The binder covers a surface made mostly of beta strands, with a few adjoining loops, on a DUF296 domain-containing protein from Streptomyces. It is a 71-residue minibinder that lays two helices against these strands. All structures and binding effects here are computed estimates that still await experimental confirmation.

Target sequence: MLTIEIPQDVEMMGRLTEELERRGVRDGAIASVIGAVDECTVSTMPRGDASSDVLRTYTDPLEMFGSGEVRDGVPHVHAVFGTADGSAVAGHVHAATARTWFVRVYVIPSA

Starting binder sequence: SGDDDDDDARRARYRRLFRQQMRVIYRKGREYGASPADVREIKSAMAQQMLRVSRFLGLDDTDYFRRFLNN

Predicted structure:
Amino acid sequence: MLTIEIPQDVEMMGRLTEELERRGVRDGAIASVIGAVDECTVSTMPRGDASSDVLRTYTDPLEMFGSGEVRDGVPHVHAVFGTADGSAVAGHVHAATARTWFVRVYVIPSA
Amino acid sequence: SGDDDDDDARRARYRRLFRQQMRVIYRKGREYGASPADVREIKSAMAQQMLRVSRFLGLDDTDYFRRFLNN
Repeated sequence: MLTIEIPQDVEMMGRLTEELERRGVRDGAIASVIGAVDECTVSTMPRGDASSDVLRTYTDPLEMFGSGEVRDGVPHVHAVFGTADGSAVAGHVHAATARTWFVRVYVIPSA
Repeated sequence: SGDDDDDDARRARYRRLFRQQMRVIYRKGREYGASPADVREIKSAMAQQMLRVSRFLGLDDTDYFRRFLNN
């Protein structure tokens, strides 16, 4: 199992991709993603339209948890972001950045 | 009051999301051959994250998530 910590002011999807390459992980499970971010961009399918994604960018403090996979060296993360008003945003993570906390990723590589 | 009902609904929603993530952790651990110790570490980290989420959102639900810190 690998634990990847992503520091403040670093976009997590880009750094995660770099760390997976450096460690030689092509395929595996992203068993858990945890942390707090201050910006994220997520995509979802529109209600009633499974053929397109809707992108949303949030610039508020968000508490995050999610999971995913690594396929052909590319991480795919689906996460929930808890907002300060008590709602939850969920989707495929395109980008997220911590300013005051960090993100930790638990990876179980394939053999 | 409506505030109490909203809080109960939010607690139920986040408990449900947490249970879903726990099932994912178990499934991926089994599928990829993670050790029981690794699965316990990931579960404990998720429970710790849910304590942070509960405090951040004002859910008042930390006792529920504490039960999972060493499971």

Each design makes one substitution in the running best, which is initially the starting binder. Substitutions always refer to binder residues.

It would seem that changing lysine 28 to tryptophan, in the first helix, leaves predicted affinity much lower. The lysine rests against target Ala29 and hydrogen-bonds to the backbone of Gly68. Tryptophan touches both, plus Ile30, but loses the hydrogen bond, and the added bulk apparently cannot make up for it.

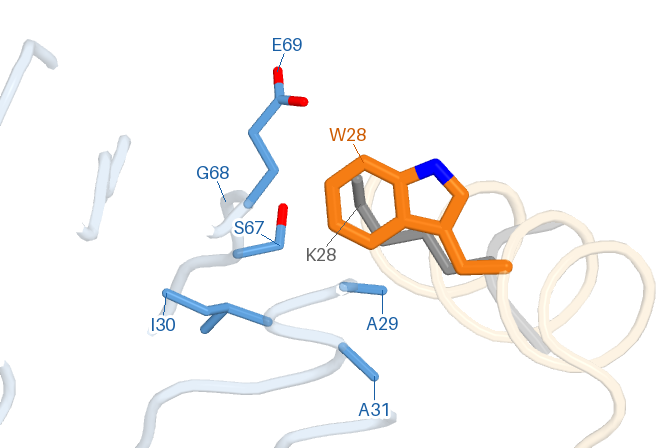
Lysine 28 to tryptophan near target Ala29, Ile30 and Gly68, with the old side chain gray, the new one orange and target residues blue. The close-ups each come from a single predicted structure, whose polar contacts are dashed; the text goes by what most predictions agree on, which may be fewer bonds.

What happens to predicted binding with glutamine 21 to methionine is that it falls sharply. This first-helix glutamine lies against target Phe65 and Gly66, whereas the variant cannot be placed reliably on the target. The site may need a polar side chain.

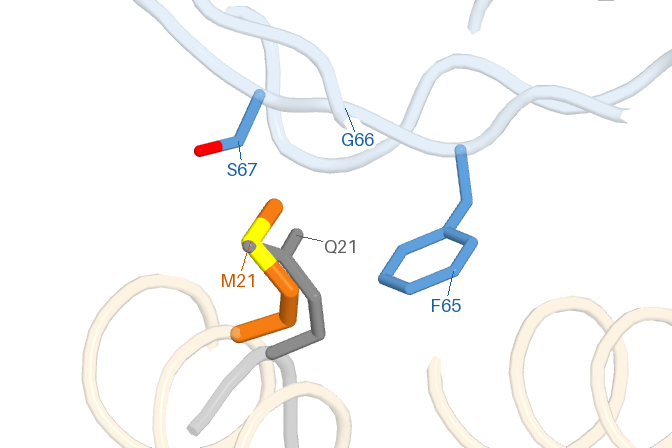
Glutamine 21 to methionine beside target Phe65, Gly66 and Ser67.

It seems from the prediction that the tyrosine 14 to histidine variant binds far less strongly than the running best. From the first helix, tyrosine leans on target Phe65 and hydrogen-bonds to the Ser87 backbone. Histidine yields no dependable binding arrangement, perhaps because its smaller ring cannot do both jobs.

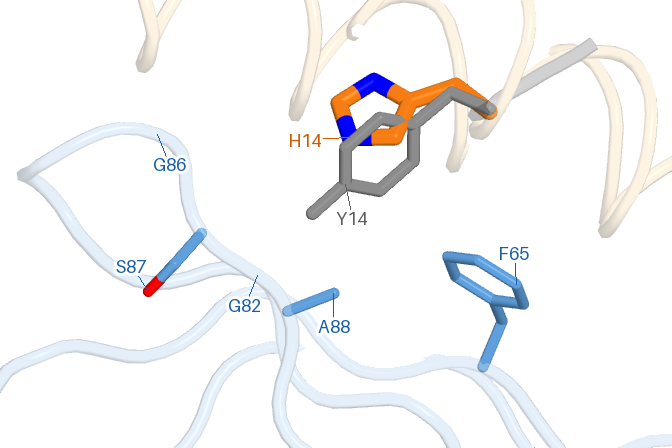
Tyrosine 14 to histidine, overlaid on the earlier design's pose, near target Phe65, Gly86 and Ser87.

When introduced into the second helix, arginine 52 to tyrosine severely impairs modelled binding. Arginine lies against target Glu63 and Trp101, while the variant's position on the target is uncertain. A rigid, neutral ring is plausibly a poor replacement for a flexible positive group beside an acid.

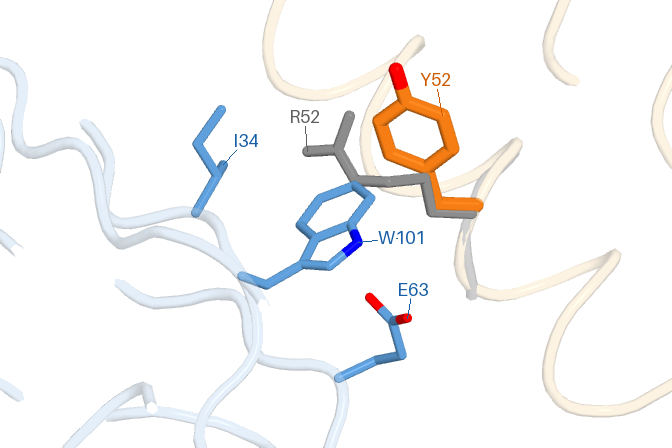
Arginine 52 to tyrosine near target Glu63 and Trp101.

Changing lysine 28 to leucine is expected to weaken binding. Leucine keeps the contact with target Ala29 but cannot hydrogen-bond to Gly68. Tryptophan loses the same bond, which suggests that lysine's polar tip is useful here.

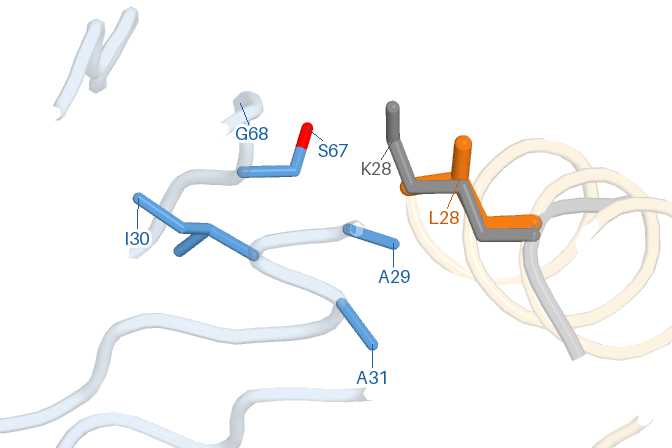
Lysine 28 to leucine near target Ala29 and Gly68.

It would seem that leucine 57 to methionine leaves predicted affinity higher. This second-helix position keeps its contacts with target Gly82 and Gly86 and now reaches Ser87, although binder Ile42 loses touch with target Ala31. The longer, unbranched chain may settle more easily onto the backbone that glycines leave exposed. This design becomes the running best.

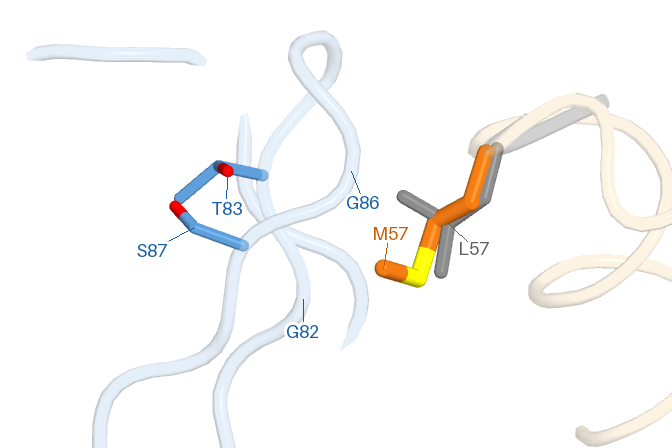
Leucine 57 to methionine beside target Gly82, Gly86 and Ser87.

With Met57 in place, what happens to computed binding with lysine 28 to tryptophan is that it drops steeply. The ring spreads over target Ala29, Ile30, Ala31 and Gly68, and binder Ile42 and Met46 gain contacts with target Ala31 and Ile34, respectively. The Gly68 hydrogen bond is again missing, and broader contact does not seem to compensate.

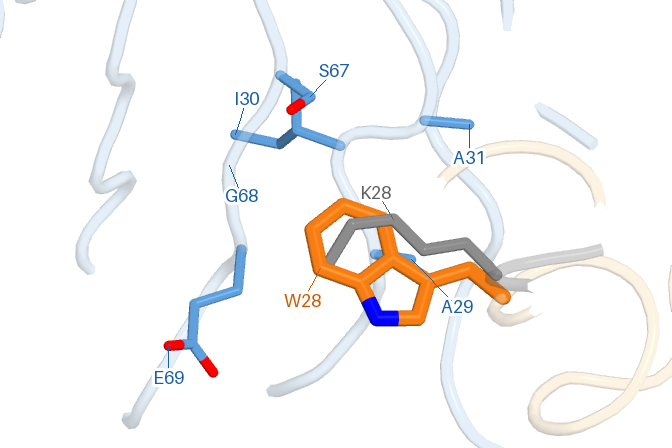
Lysine 28 to tryptophan in the Met57 binder, near target Ala29, Ile30, Ala31 and Gly68.

It seems that the leucine 51 to isoleucine variant is predicted to bind more strongly than the running best. Neither side chain at this second-helix position makes lasting contact with the target, and binder Leu17 loses its contact with target Val80. The contacts do not explain the gain. Ile51 joins Met57 in the running best.

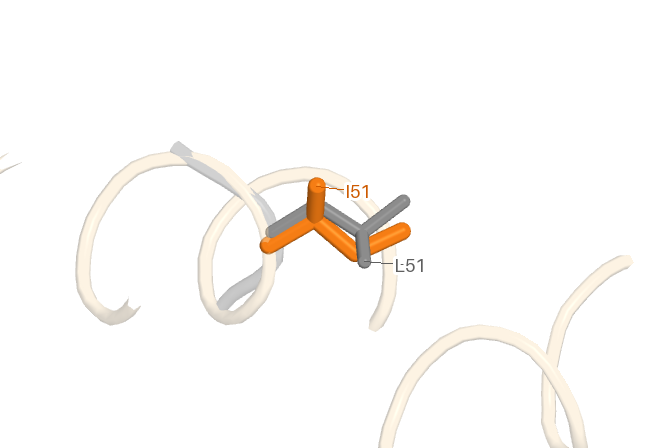
Leucine 51 to isoleucine, with no target residue close enough to draw.

When introduced alongside Ile51 and Met57, lysine 28 to tryptophan greatly impairs predicted binding. Once more the ring covers target Ala29 to Ala31 and Gly68 without the hydrogen bond. Binder Met46 gains contact with target Ile34, while binder Ile25 parts from target Ser32. The same penalty in different backgrounds points to a local mismatch.

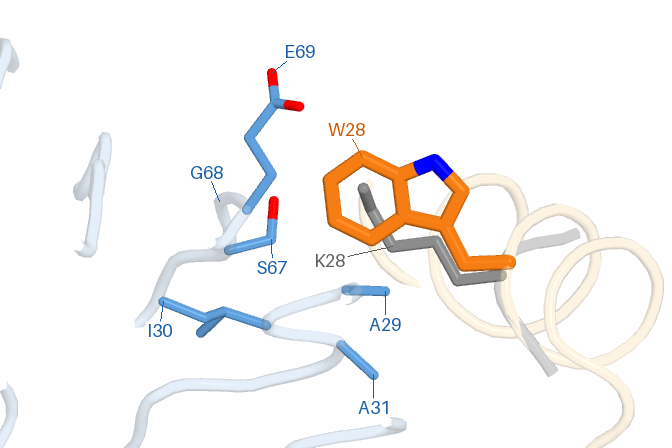
Lysine 28 to tryptophan in the Ile51 and Met57 binder, near target Ala29, Ile30, Ala31 and Gly68.

Changing glutamine 49 to tyrosine is expected to weaken binding. From the second helix, glutamine sits against target Ile34 and Gly35 and hydrogen-bonds to Glu63 and the backbones of Gly35 and Met64. Tyrosine keeps the backbone bonds and adds contact with Phe65 and Trp101, but gives up the Glu63 bond. Other contacts shift both ways: binder Arg13 gains a hydrogen bond to the target Gly86 backbone, for example, while binder Arg52 no longer lies against Glu63. The weakened hold on Glu63 may account for the decline.

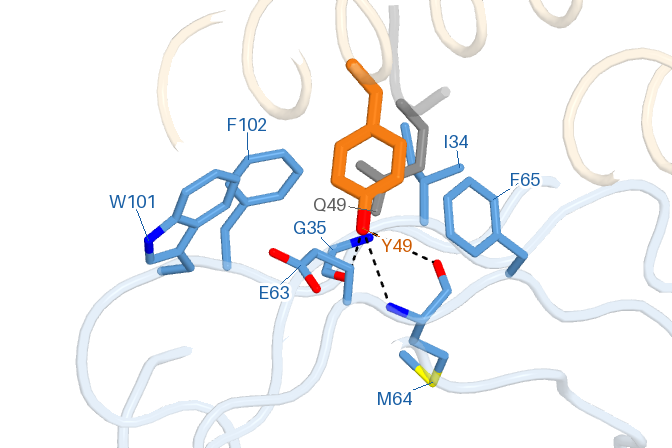
Glutamine 49 to tyrosine among target Ile34, Gly35, Glu63, Met64, Phe65 and Trp101.

It would seem that glutamine 49 to methionine leaves predicted affinity far lower, and no reliable complex emerges. Methionine is similar in size to glutamine but lacks its hydrogen-bonding amide. Since tyrosine keeps part of the network and costs less, those bonds probably matter more than filling the space.

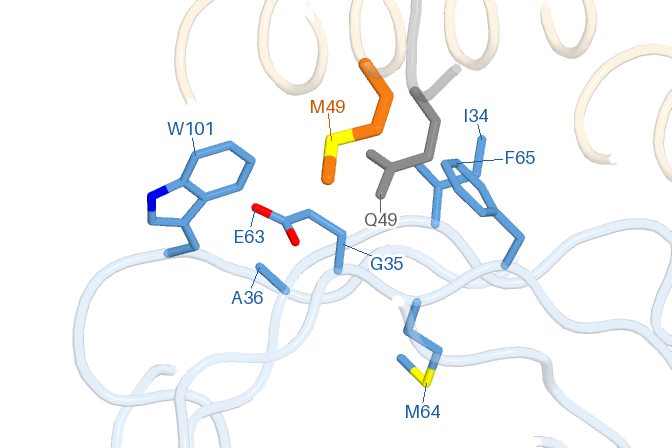
Glutamine 49 to methionine near target Gly35, Glu63 and Met64.

What happens to modelled binding with glutamine 21 to histidine is that it goes down. Histidine stays against target Gly66, trades Phe65 for Ser67 and hydrogen-bonds to Ser32. It fares better than methionine did, consistent with a polar site, but its ring may fit less readily than glutamine's flexible chain.

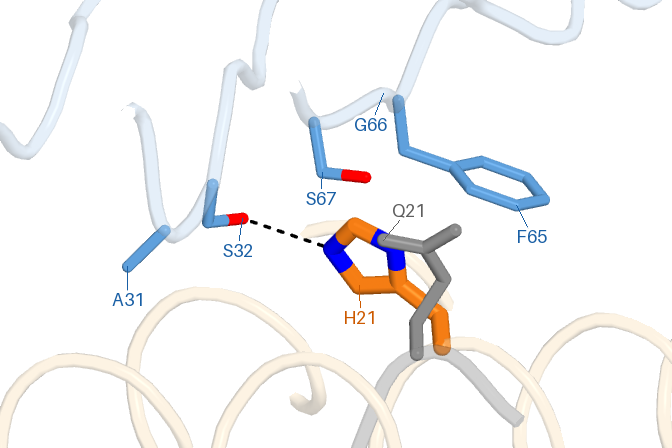
Glutamine 21 to histidine near target Ser32, Phe65, Gly66 and Ser67.

It seems that the isoleucine 42 to glutamate variant binds much less strongly than the running best in the prediction. This second-helix isoleucine nestles against target Met1 and Tyr106, while the glutamate variant has no trustworthy placement. Burying a charge against this largely nonpolar patch is a likely cause.

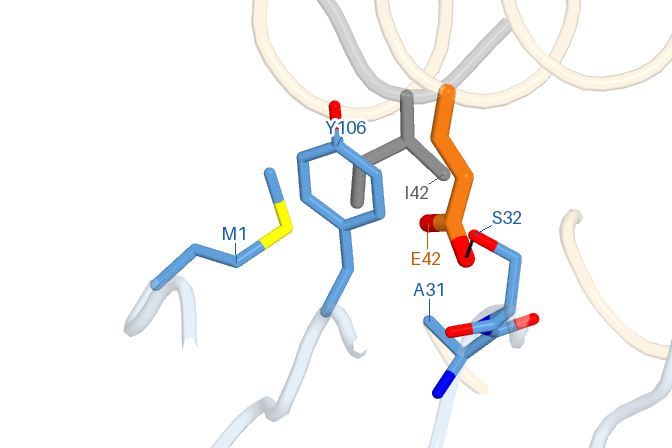
Isoleucine 42 to glutamate beside target Met1 and Tyr106.

When introduced into this binder, arginine 52 to lysine impairs predicted binding. In the running best, arginine forms a salt bridge with target Glu63 and touches Trp101. Lysine keeps the salt bridge but loses Trp101. Taken with the larger loss for tyrosine, this suggests that both the charge and arginine's long, flat end contribute.

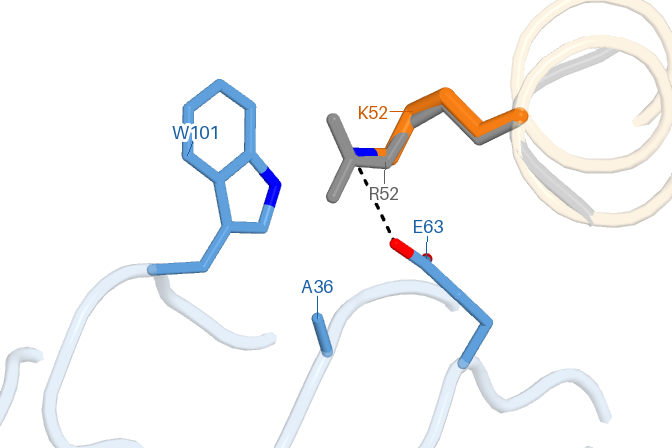
Arginine 52 to lysine near target Glu63 and Trp101.

Changing glutamate 41 to serine, in the second helix, is expected to weaken binding. Glutamate rests on target Tyr106, whereas serine, presumably too short, makes no consistent target contact. Binder Ile25 also loses contact with target Ser32.

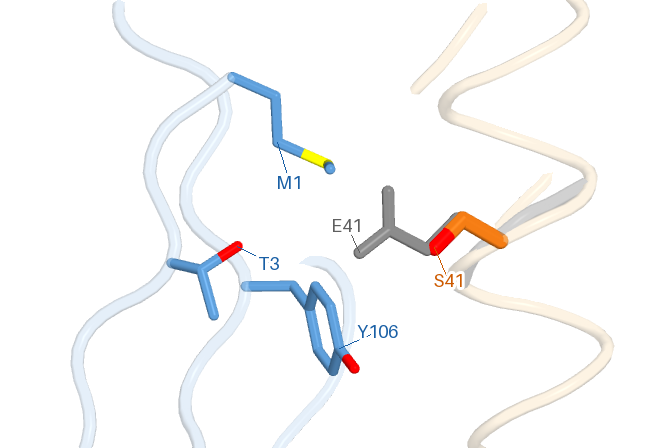
Glutamate 41 to serine near target Met1, Thr3 and Tyr106.

It would seem that methionine 46 to threonine leaves predicted affinity higher. This second-helix position exchanges contact with target Phe65 for a hydrogen bond to Ser32. Binder Gln21 gives up its packing against target Phe65 and Gly66 and hydrogen-bonds to Ser32 and the Ala31 backbone. Binder Arg10 gains a bond to the target Gly86 backbone, while binder Ile25 leaves Ser32. The small hydroxyl-bearing side chain may allow a polar network to form around Ser32. The substitution is kept.

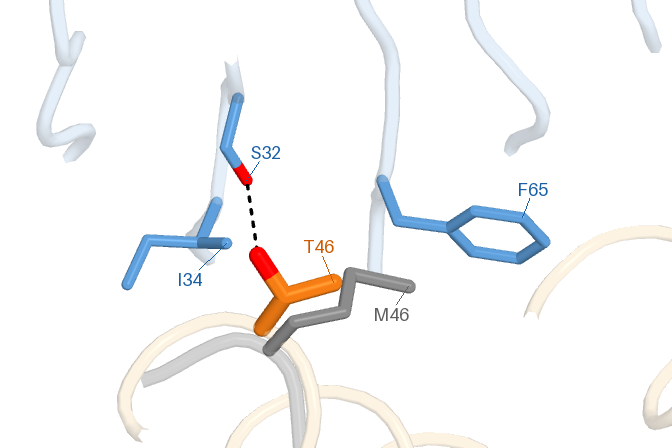
Methionine 46 to threonine near target Ser32, Ile34 and Phe65.

The best design overall combines leucine 57 to methionine, leucine 51 to isoleucine and methionine 46 to threonine. It is predicted to bind much more strongly than the starting binder, with a confidently modelled interface.

Final binder sequence: SGDDDDDDARRARYRRLFRQQMRVIYRKGREYGASPADVREIKSATAQQMIRVSRFMGLDDTDYFRRFLNN

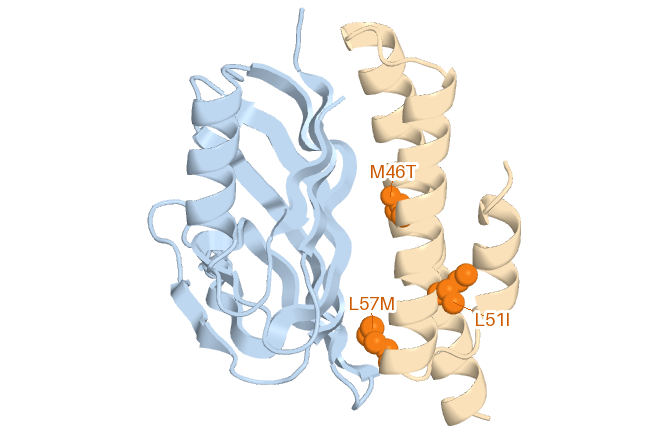
The final complex, with the target pale blue, the binder pale orange and the side chains that differ from the start as orange spheres.

The predictions favor a binder that covers the nonpolar patches of these strands while supplying partners for their polar groups. Binder Tyr14, Leu17, Met50 and Val53 surround target Phe65, with tyrosine preferred to histidine at 14. Target Met1 and Tyr106 suit a hydrophobic residue at binder position 42, and a long side chain at 41 that reaches Tyr106. Methionine is preferred to leucine at 57, over target Gly82 and Gly86. Binder Tyr32 and Phe56 make broad contacts at either end of the site, though neither is varied here.

On the polar side, the predictions favor binder Gln49 for target Glu63 and the nearby backbone, Arg52 for target Glu63 and Trp101, and Gln21 with Thr46 for target Ser32. Lysine is preferred at 28, although its Gly68 hydrogen bond is not evident in the final complex, and isoleucine at 51 for reasons the contacts do not reveal. The predictions argue against nonpolar or aromatic replacements at 21, 28, 49 and 52, a negative charge at 42 and a short side chain at 41, even where a replacement touches more of the target.